Substitutions in a minibinder against a MerR family regulator

The starting design was a three-helix minibinder of 65 residues, set against a MerR HTH family regulatory protein from Halobacteriovorax, possibly a single domain of it. All structures and effects on binding came from a prediction model, and none was measured.

Target: MKIGELSKKTGVAASAIRYYEKMELLVPRRGDNGYRDYPIEAVELLNLISLAKDLGLSLNEIKTVAKVLATNNPNGKLRKQLEDKMLELDNQIKVIRKFQKNIRNLLDSNCPL

Starting design: MDTYELMQILLFALIPIAAARGLKEAIDKLEKIVEKLENSSDTPPAEKKLFSKMKSKLKKIKKEL

Here is the predicted structure of the unmutated complex.
């Protein structure tokens, strides 16, 4: 799709889309005529970038994380490493739950435990 | 790196952050994004498998929040 359609579908200004491309956070495909053409998955990428900013991440922080993960996964094995890290998400959930439970107990308790 | 790799990196970074902050709306948005990517005919099969696993994790997180 062209930049105007992508902007309309996402609510992201065309100037912001061009800036994300300059920052290498958005990779257009070549169209039939050599014009830039954005893939349909770019809609969801922009939604993710917007959410990251809402959560307090800067574009530079996003690039830094991407660069670190790419560097730590040489030879194009990133997909396999991400699959292995999906198991790690279960552990992260358990840690977060335990932390929330400890805080809840502290807030609800007048006991000196 | 390609668009799918960027999205996977972002999802991997954002899921723990949203979960740690207890942000149900952010978890719901992430789940919807992953579901659209999983169901898209343009998504390669290997990527669909990863998005399906992420969706399952997000549903589990949302139940616990």
């Amino acid at each position: 799709m062209k930049i105007g359609e992508l902007s309309k579908k996402t609510g992201v200004a065309a100037s912001a889309i061009r800036y994300y491309e300059k920052m290498e956070l958005l990779v257009p495909r070549r169209g039939d005529n050599g014009y830039r053409d954005y893939p349909i998955e770019a809609v969801e990428l922009l939604n993710l970038i917007s959410l990251a900013k809402d959560l307090g991440l800067s574009l530079n922080e996003i690039k830094t994380v991407a660069k670190v993960l790419a560097t730590n996964n040489p030879n194009g094995k990133l997909r396999k490493q991400l699959e292995d890290k999906m198991l790690e998400l279960d552990n992260q959930i358990k840690v977060i739950r335990k932390f929330q439970k400890n805080i809840r107990n502290l807030l609800d308790s007048n006991c000196p435990l | 790196m390609d668009t799918y790799e960027l999205m996977q990196i972002l999802l991997f970074a954002l899921i723990p952050i949203a979960a740690a902050r207890g942000l149900k709306e952010a978890i719901d948005k992430l789940e919807k994004i992953v579901e659209k990517l999983e169901n898209s005919s343009d998504t390669p099969p290997a990527e669909k498998k990863l998005f399906s696993k992420m969706k399952s994790k997000l549903k589990k997180i949302k139940k616990e929040l």

The binder's first helix lay along a largely hydrophobic surface that included the target's Leu45, Leu48, Ala66, Leu82 and Leu89. Its second helix covered the target's Glu44 through Leu51, and its third ran from Arg79 to Arg97. Each variant was compared with its parent, the best design up to then.

The variant p.Thr3Ser, p.Ala20Asp, p.Ile33Val had far lower predicted affinity than the starting design and could not be placed reliably. The original side chains had touched the target's Glu41 and Leu45, Ile96, and Glu44, Asn47 and Leu48, respectively. Trimming two and charging the third may have cost hydrophobic contact.

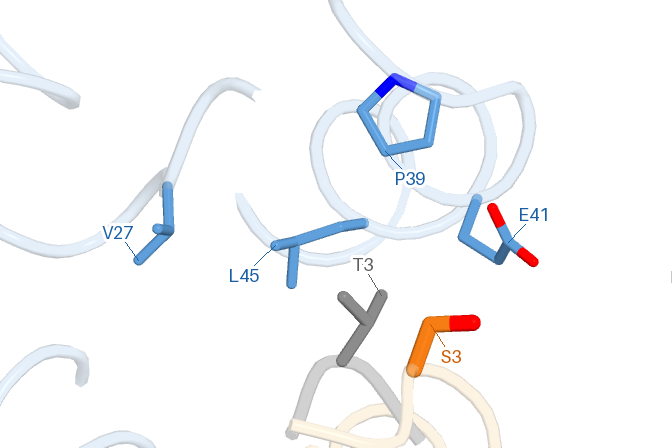
The p.Thr3Ser site near the target's Val27, Pro39, Glu41 and Leu45, with the old side chain gray, the new one orange and target residues blue. These views use one predicted model apiece and draw its polar contacts as dashes; a bond that most other predictions lack is treated as absent in the text.

The p.Leu11Glu, p.Phe12Ala mutant should bind far less avidly than the parent. Leu11 had rested on the target's Leu48, and Phe12 on Leu82 and Lys85. No dependable pose emerged, but a carboxylate beside leucine and a missing aromatic ring are both plausible liabilities.

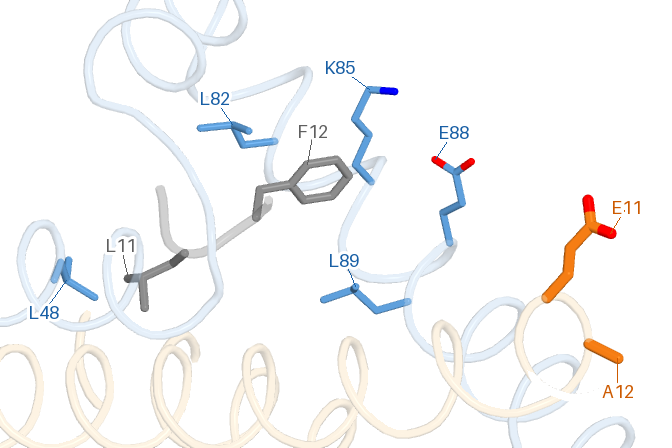
Substitutions p.Leu11Glu and p.Phe12Ala, laid onto the earlier pose, with the target's Leu48, Leu82 and Lys85.

Together, p.Leu6Ala, p.Ile15Val and p.Lys60Val hurt modelled binding. Both valines found contacts, with the target's Leu89 and Ile93 respectively, but Ala6 kept only Leu45 where leucine had also reached Leu25. That shortened reach may have contributed.

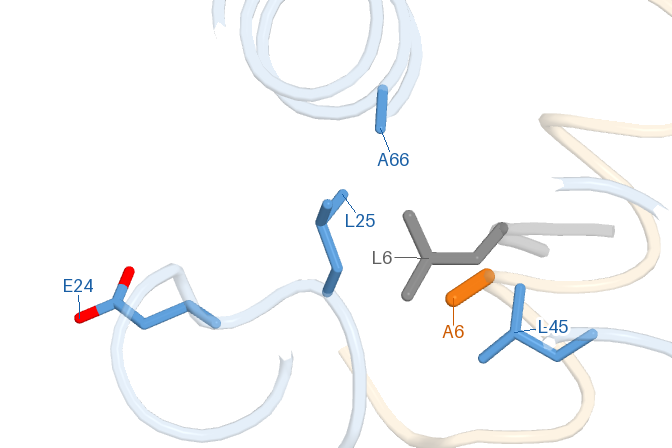
The p.Leu6Ala site with the target's Leu25 and Leu45.

One would expect p.Leu6Val with p.Leu23Met to bind about as tightly as the parent. Valine retained both the target's Leu25 and Leu45, while Met23 firmed up a marginal contact with Leu55. These conservative changes were not kept.

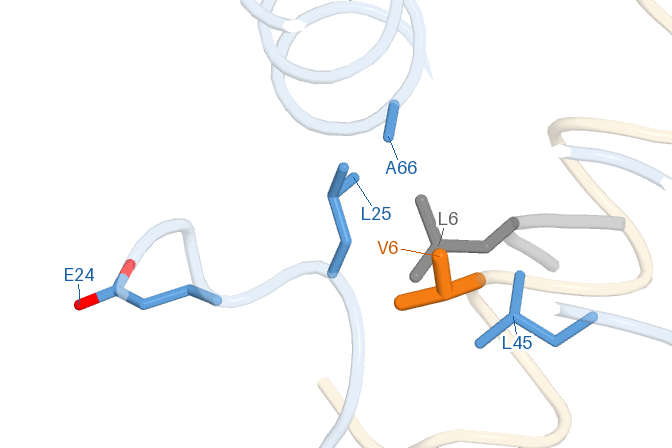
The p.Leu6Val site with the target's Leu25 and Leu45.

The variant p.Ile9Asn had higher predicted affinity and became the parent. Isoleucine had touched the target's Ala66, Leu69 and Leu78. Asparagine gave up Leu78 but hydrogen-bonded to the Ala66 backbone, suggesting that a well-placed amide can outweigh some hydrophobic contact. The binder's Thr3 also gained a hydrogen bond to the target's Val27 backbone, though that had appeared in the previous two variants without any overall gain.

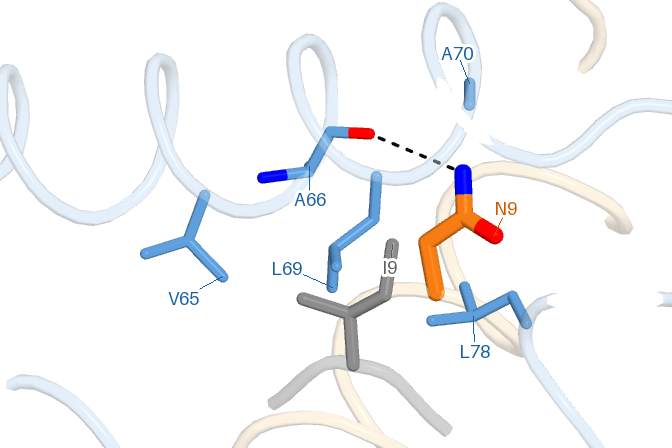
The p.Ile9Asn site with the target's Ala66, Leu69 and Leu78.

The p.Glu64Ser mutant should bind much as the parent did. Glutamate, no longer salt-bridged in this parent, made a backbone hydrogen bond with the target's Arg97. Serine also hydrogen-bonded to that arginine, so the charge seemed dispensable.

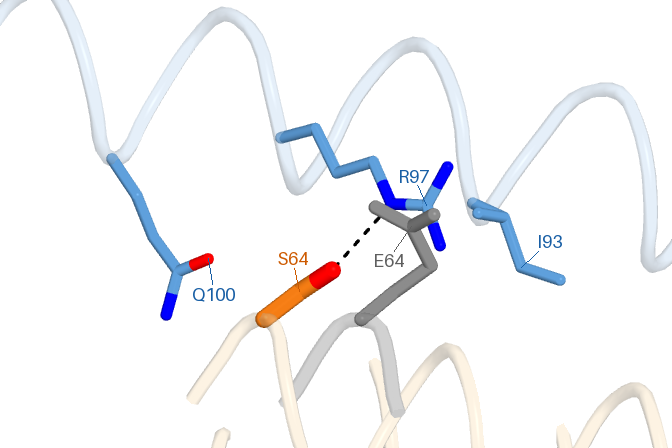
The p.Glu64Ser site with the target's Arg97.

The substitution p.Leu6Tyr weakened computed binding. Tyrosine kept the target's Leu45, reached Ala66 and hydrogen-bonded to the Glu24 backbone, but lost Leu25. Alanine had lost that contact too, so it may have mattered in these backgrounds.

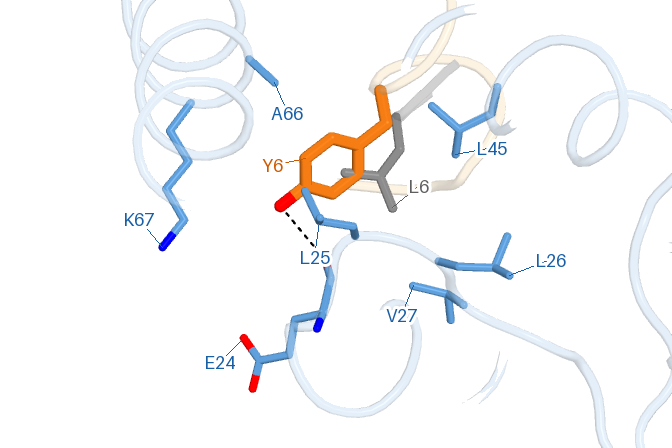
The p.Leu6Tyr site with the target's Glu24, Leu25, Leu45 and Ala66.

One would expect p.Leu11Ile, p.Arg21Ile and p.Ile33Leu together to bind far more weakly than the parent. Positions 11 and 33 still met the target's Leu48, but Ile21 lay against Leu89, abandoning arginine's hydrogen bond to the Leu55 backbone. The binder's Thr3 lost its hold on the target's Val27, Pro39 and Ala42, suggesting a shifted pose.

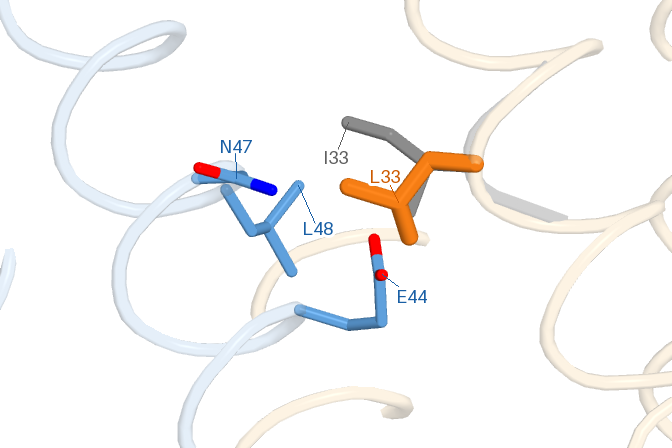
The p.Ile33Leu site, with the old binder laid onto the new pose, beside the target's Glu44, Asn47 and Leu48.

For p.Lys29Gln, p.Ile33Val and p.Leu65Phe, predicted affinity was far lower, with no trustworthy placement. Lys29 had lain against the target's Leu51 and Ile33 against Glu44 and Leu48, while Leu65 only grazed Arg97. Valine at 33 had now accompanied two collapses, though never alone.

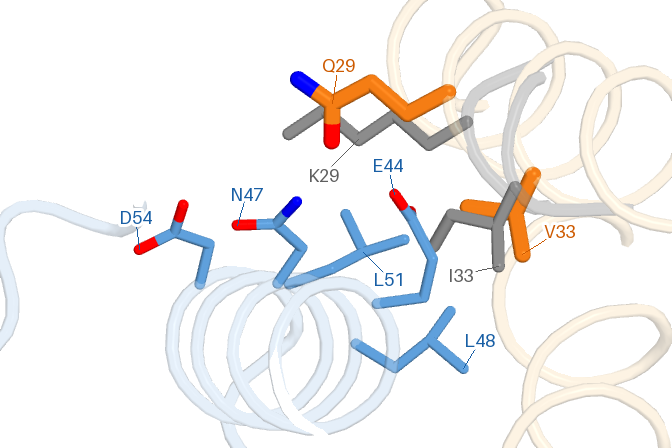
Substitutions p.Ile33Val and p.Lys29Gln with the target's Glu44, Leu48 and Leu51.

The p.Asp2Met, p.Thr3Tyr, p.Lys36Arg mutant should bind more avidly than the parent, and all three were carried forward. Tyr3 preserved threonine's contacts, including the hydrogen bond to the target's Val27 backbone, and spread onto Leu26 and Leu45. Arg36 formed a salt bridge with the target's Glu44, which lysine had only brushed. Met2 had no stable partner, so the ring and the charge pair were the likelier contributors.

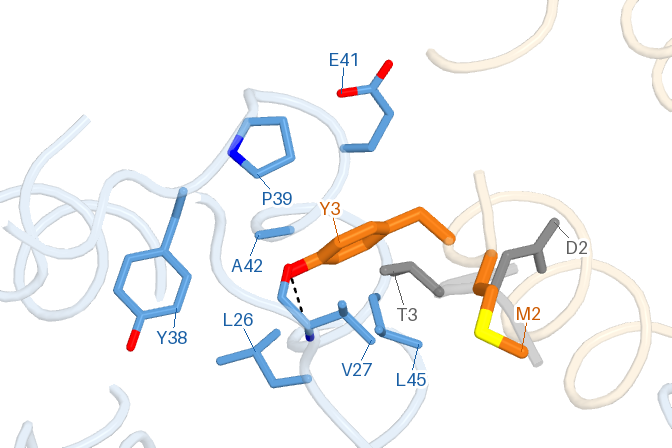
Substitutions p.Thr3Tyr and p.Asp2Met with the target's Leu26, Val27, Pro39 and Leu45.

Combining p.Tyr4Phe, p.Ala19Gly and p.Ser40Met neither helped nor hurt modelled binding. Phe4 stayed against the target's Glu41 but lost tyrosine's hydrogen bond to it, while Met40 newly reached that glutamate. Position 19 made no lasting contact either way. Loss and gain may have cancelled.

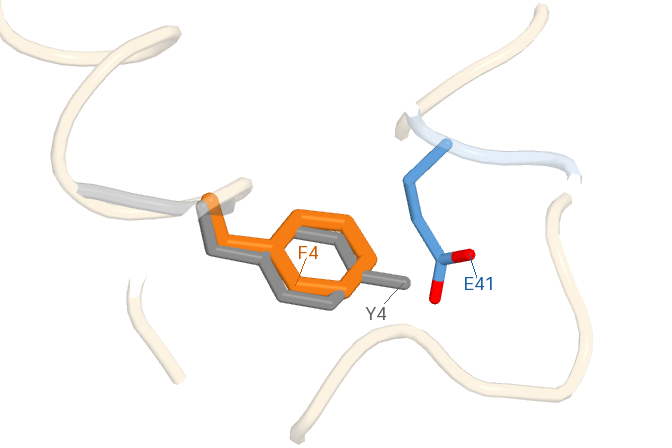
The p.Tyr4Phe site with the target's Glu41.

One would expect p.Met1Ser, p.Tyr4Phe and p.Leu6Tyr together to bind more tightly, and this variant became the parent. Position 1 stayed free, and Phe4 again gave up the hydrogen bond to the target's Glu41. The preceding parent's Leu6 touched only the target's Leu45 and Ala66, and tyrosine added Leu25 and Lys67. The substitution that had earlier lost Leu25 now recovered it, perhaps because Tyr3 had altered its surroundings, although its share of the gain was not isolated.

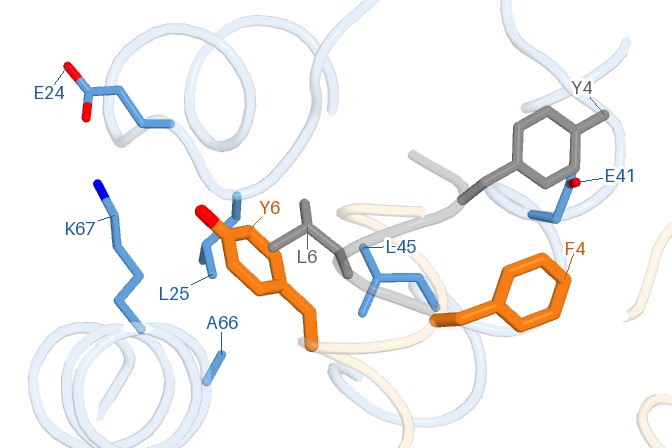
Substitutions p.Leu6Tyr and p.Tyr4Phe with the target's Leu25, Glu41, Leu45, Ala66 and Lys67.

The variant p.Ala19Gly, p.Met54Leu, p.Lys57Glu had predicted affinity similar to the parent's. None of the new residues held on to the target. Even losing the salt bridge from Lys57 to the target's Asp90 made little apparent difference, suggesting that this part of the third helix contributed little.

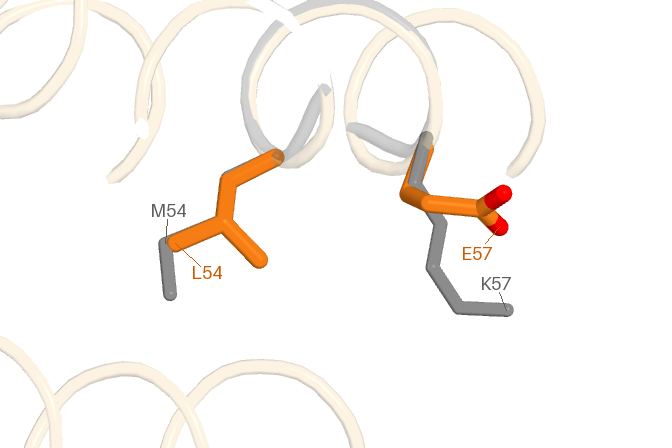
Substitutions p.Lys57Glu and p.Met54Leu, with the old binder laid onto the new pose and no target residue close enough to draw.

The p.Phe4Leu, p.Leu23Arg mutant should bind about as well as the parent. Leu4 let go of the target's Glu41, while Arg23 settled against Leu55, which leucine had only skimmed. The exchange may have been roughly even.

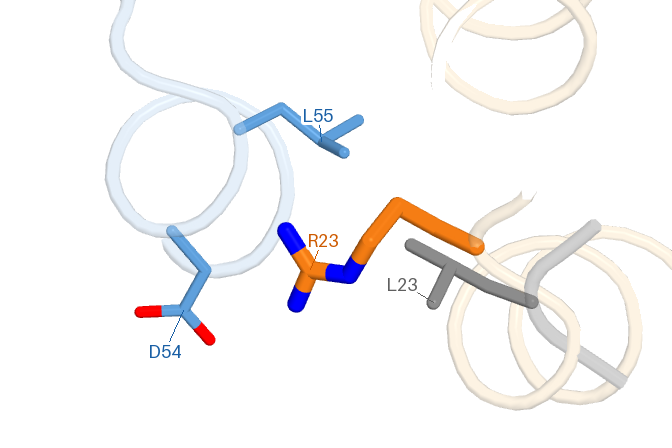
The p.Leu23Arg site with the target's Asp54 and Leu55.

On its own, p.Ala19Gly left computed binding essentially unchanged. Alanine had scarcely reached the target's Ile93, so there was probably little to lose with its methyl group.

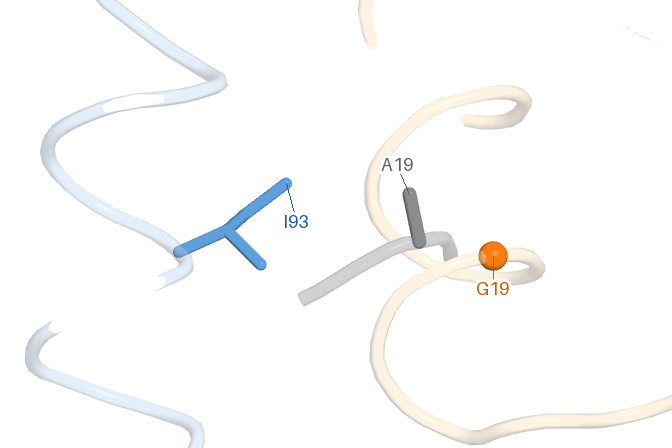
The p.Ala19Gly site with the target's Ile93.

One would expect p.Asn9Leu, p.Pro16Thr and p.Arg21Ile together to bind far more weakly, and no convincing complex was obtained. Pro16 had touched the target's Met86 and Leu89, while Asn9 and Arg21 had hydrogen-bonded to the backbones of Ala66 and Leu55. Aliphatic side chains cannot make those bonds, a plausible reason for the drop.

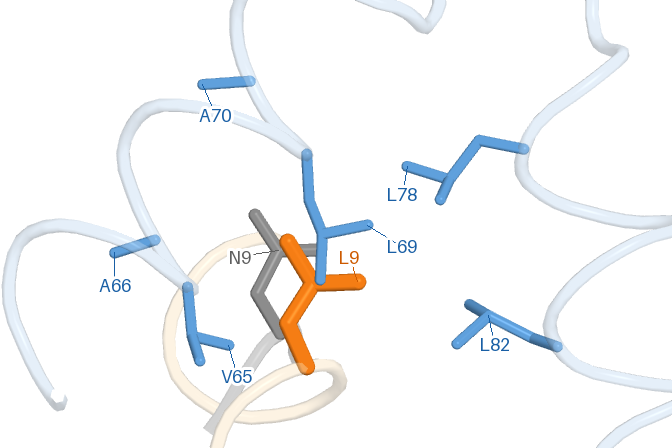
The p.Asn9Leu site with the target's Ala66 and Leu69.

The variant p.Ser40Met, p.Asp42Glu had higher predicted affinity and replaced the parent. Met40 lay against the target's Glu41, where serine had made no lasting contact. Glu42 kept aspartate's contact with the target's Ile40 but no longer held a negative charge close to Glu41. Relieved repulsion may have helped, alongside a methionine contact seen earlier in a neutral combination.

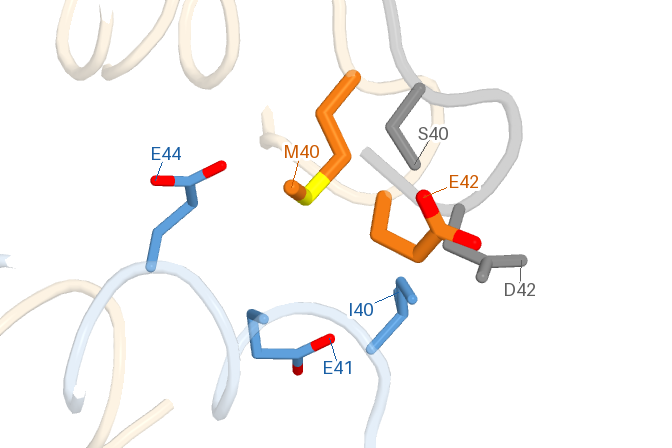
Substitutions p.Asp42Glu and p.Ser40Met with the target's Ile40 and Glu41.

The p.Ala26Ile mutant should bind just about as the parent did. Alanine had grazed the target's Leu51 and Leu55, and isoleucine sat more firmly on Leu55. As with the substitutions at position 23, extra contact there brought no evident gain, and it was not kept.

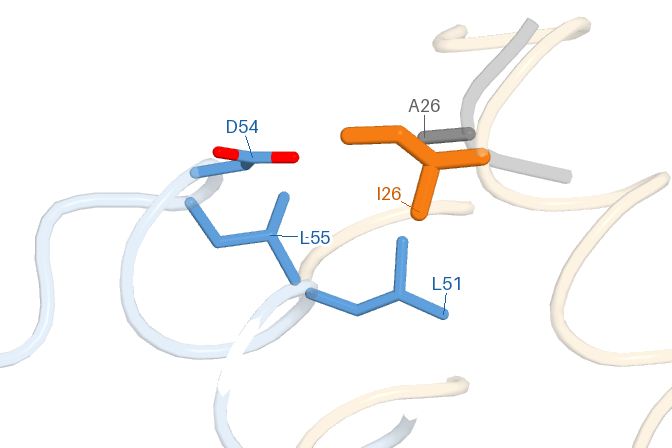
The p.Ala26Ile site with the target's Leu51 and Leu55.

The best design thus carried p.Met1Ser, p.Asp2Met, p.Thr3Tyr, p.Tyr4Phe, p.Leu6Tyr, p.Ile9Asn, p.Lys36Arg, p.Ser40Met and p.Asp42Glu. Its interface was confidently modelled, and its predicted binding was far better than the starting design's.

Final design: SMYFEYMQNLLFALIPIAAARGLKEAIDKLEKIVERLENMSETPPAEKKLFSKMKSKLKKIKKEL

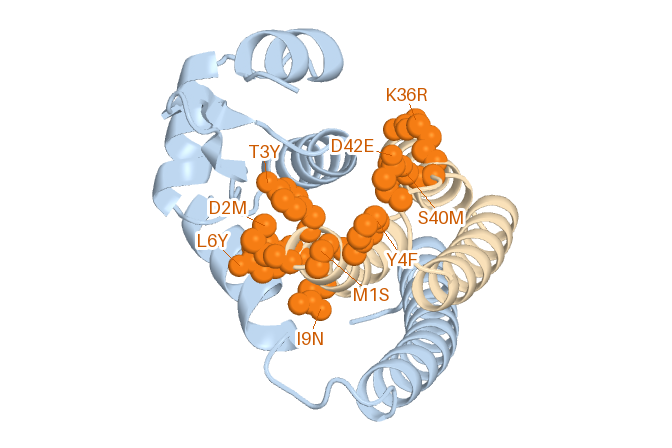
The final complex, with the target pale blue, the binder pale orange and side chains that differ from the start as orange spheres.

The predictions favor a hydrophobic first helix secured by hydrogen bonds to the target's backbone. The clearest case was asparagine at binder position 9, bonding to Ala66, while Arg21 bonding to Leu55 also looks worth keeping. Tyrosine at 3 suited the target's Leu26 to Pro39 region, and tyrosine at 6 accompanied a gain only with Tyr3 present and the target's Leu25 within reach. The binder's Leu11 and Ile33 over the target's Leu48, and Phe12 over Leu82, are best left large and nonpolar, although they were only changed in groups. Along the target's acidic edge, the models favor Arg36 opposite Glu44, Met40 against Glu41, and glutamate over aspartate at binder position 42.

They argue against shrinking or charging the hydrophobic core, replacing the backbone-bonding side chains with aliphatic ones, or crowding the target's Glu41 with negative charge. Extra bulk against the target's Leu55, and changes at binder positions 19, 54, 57 and 64, made little predicted difference.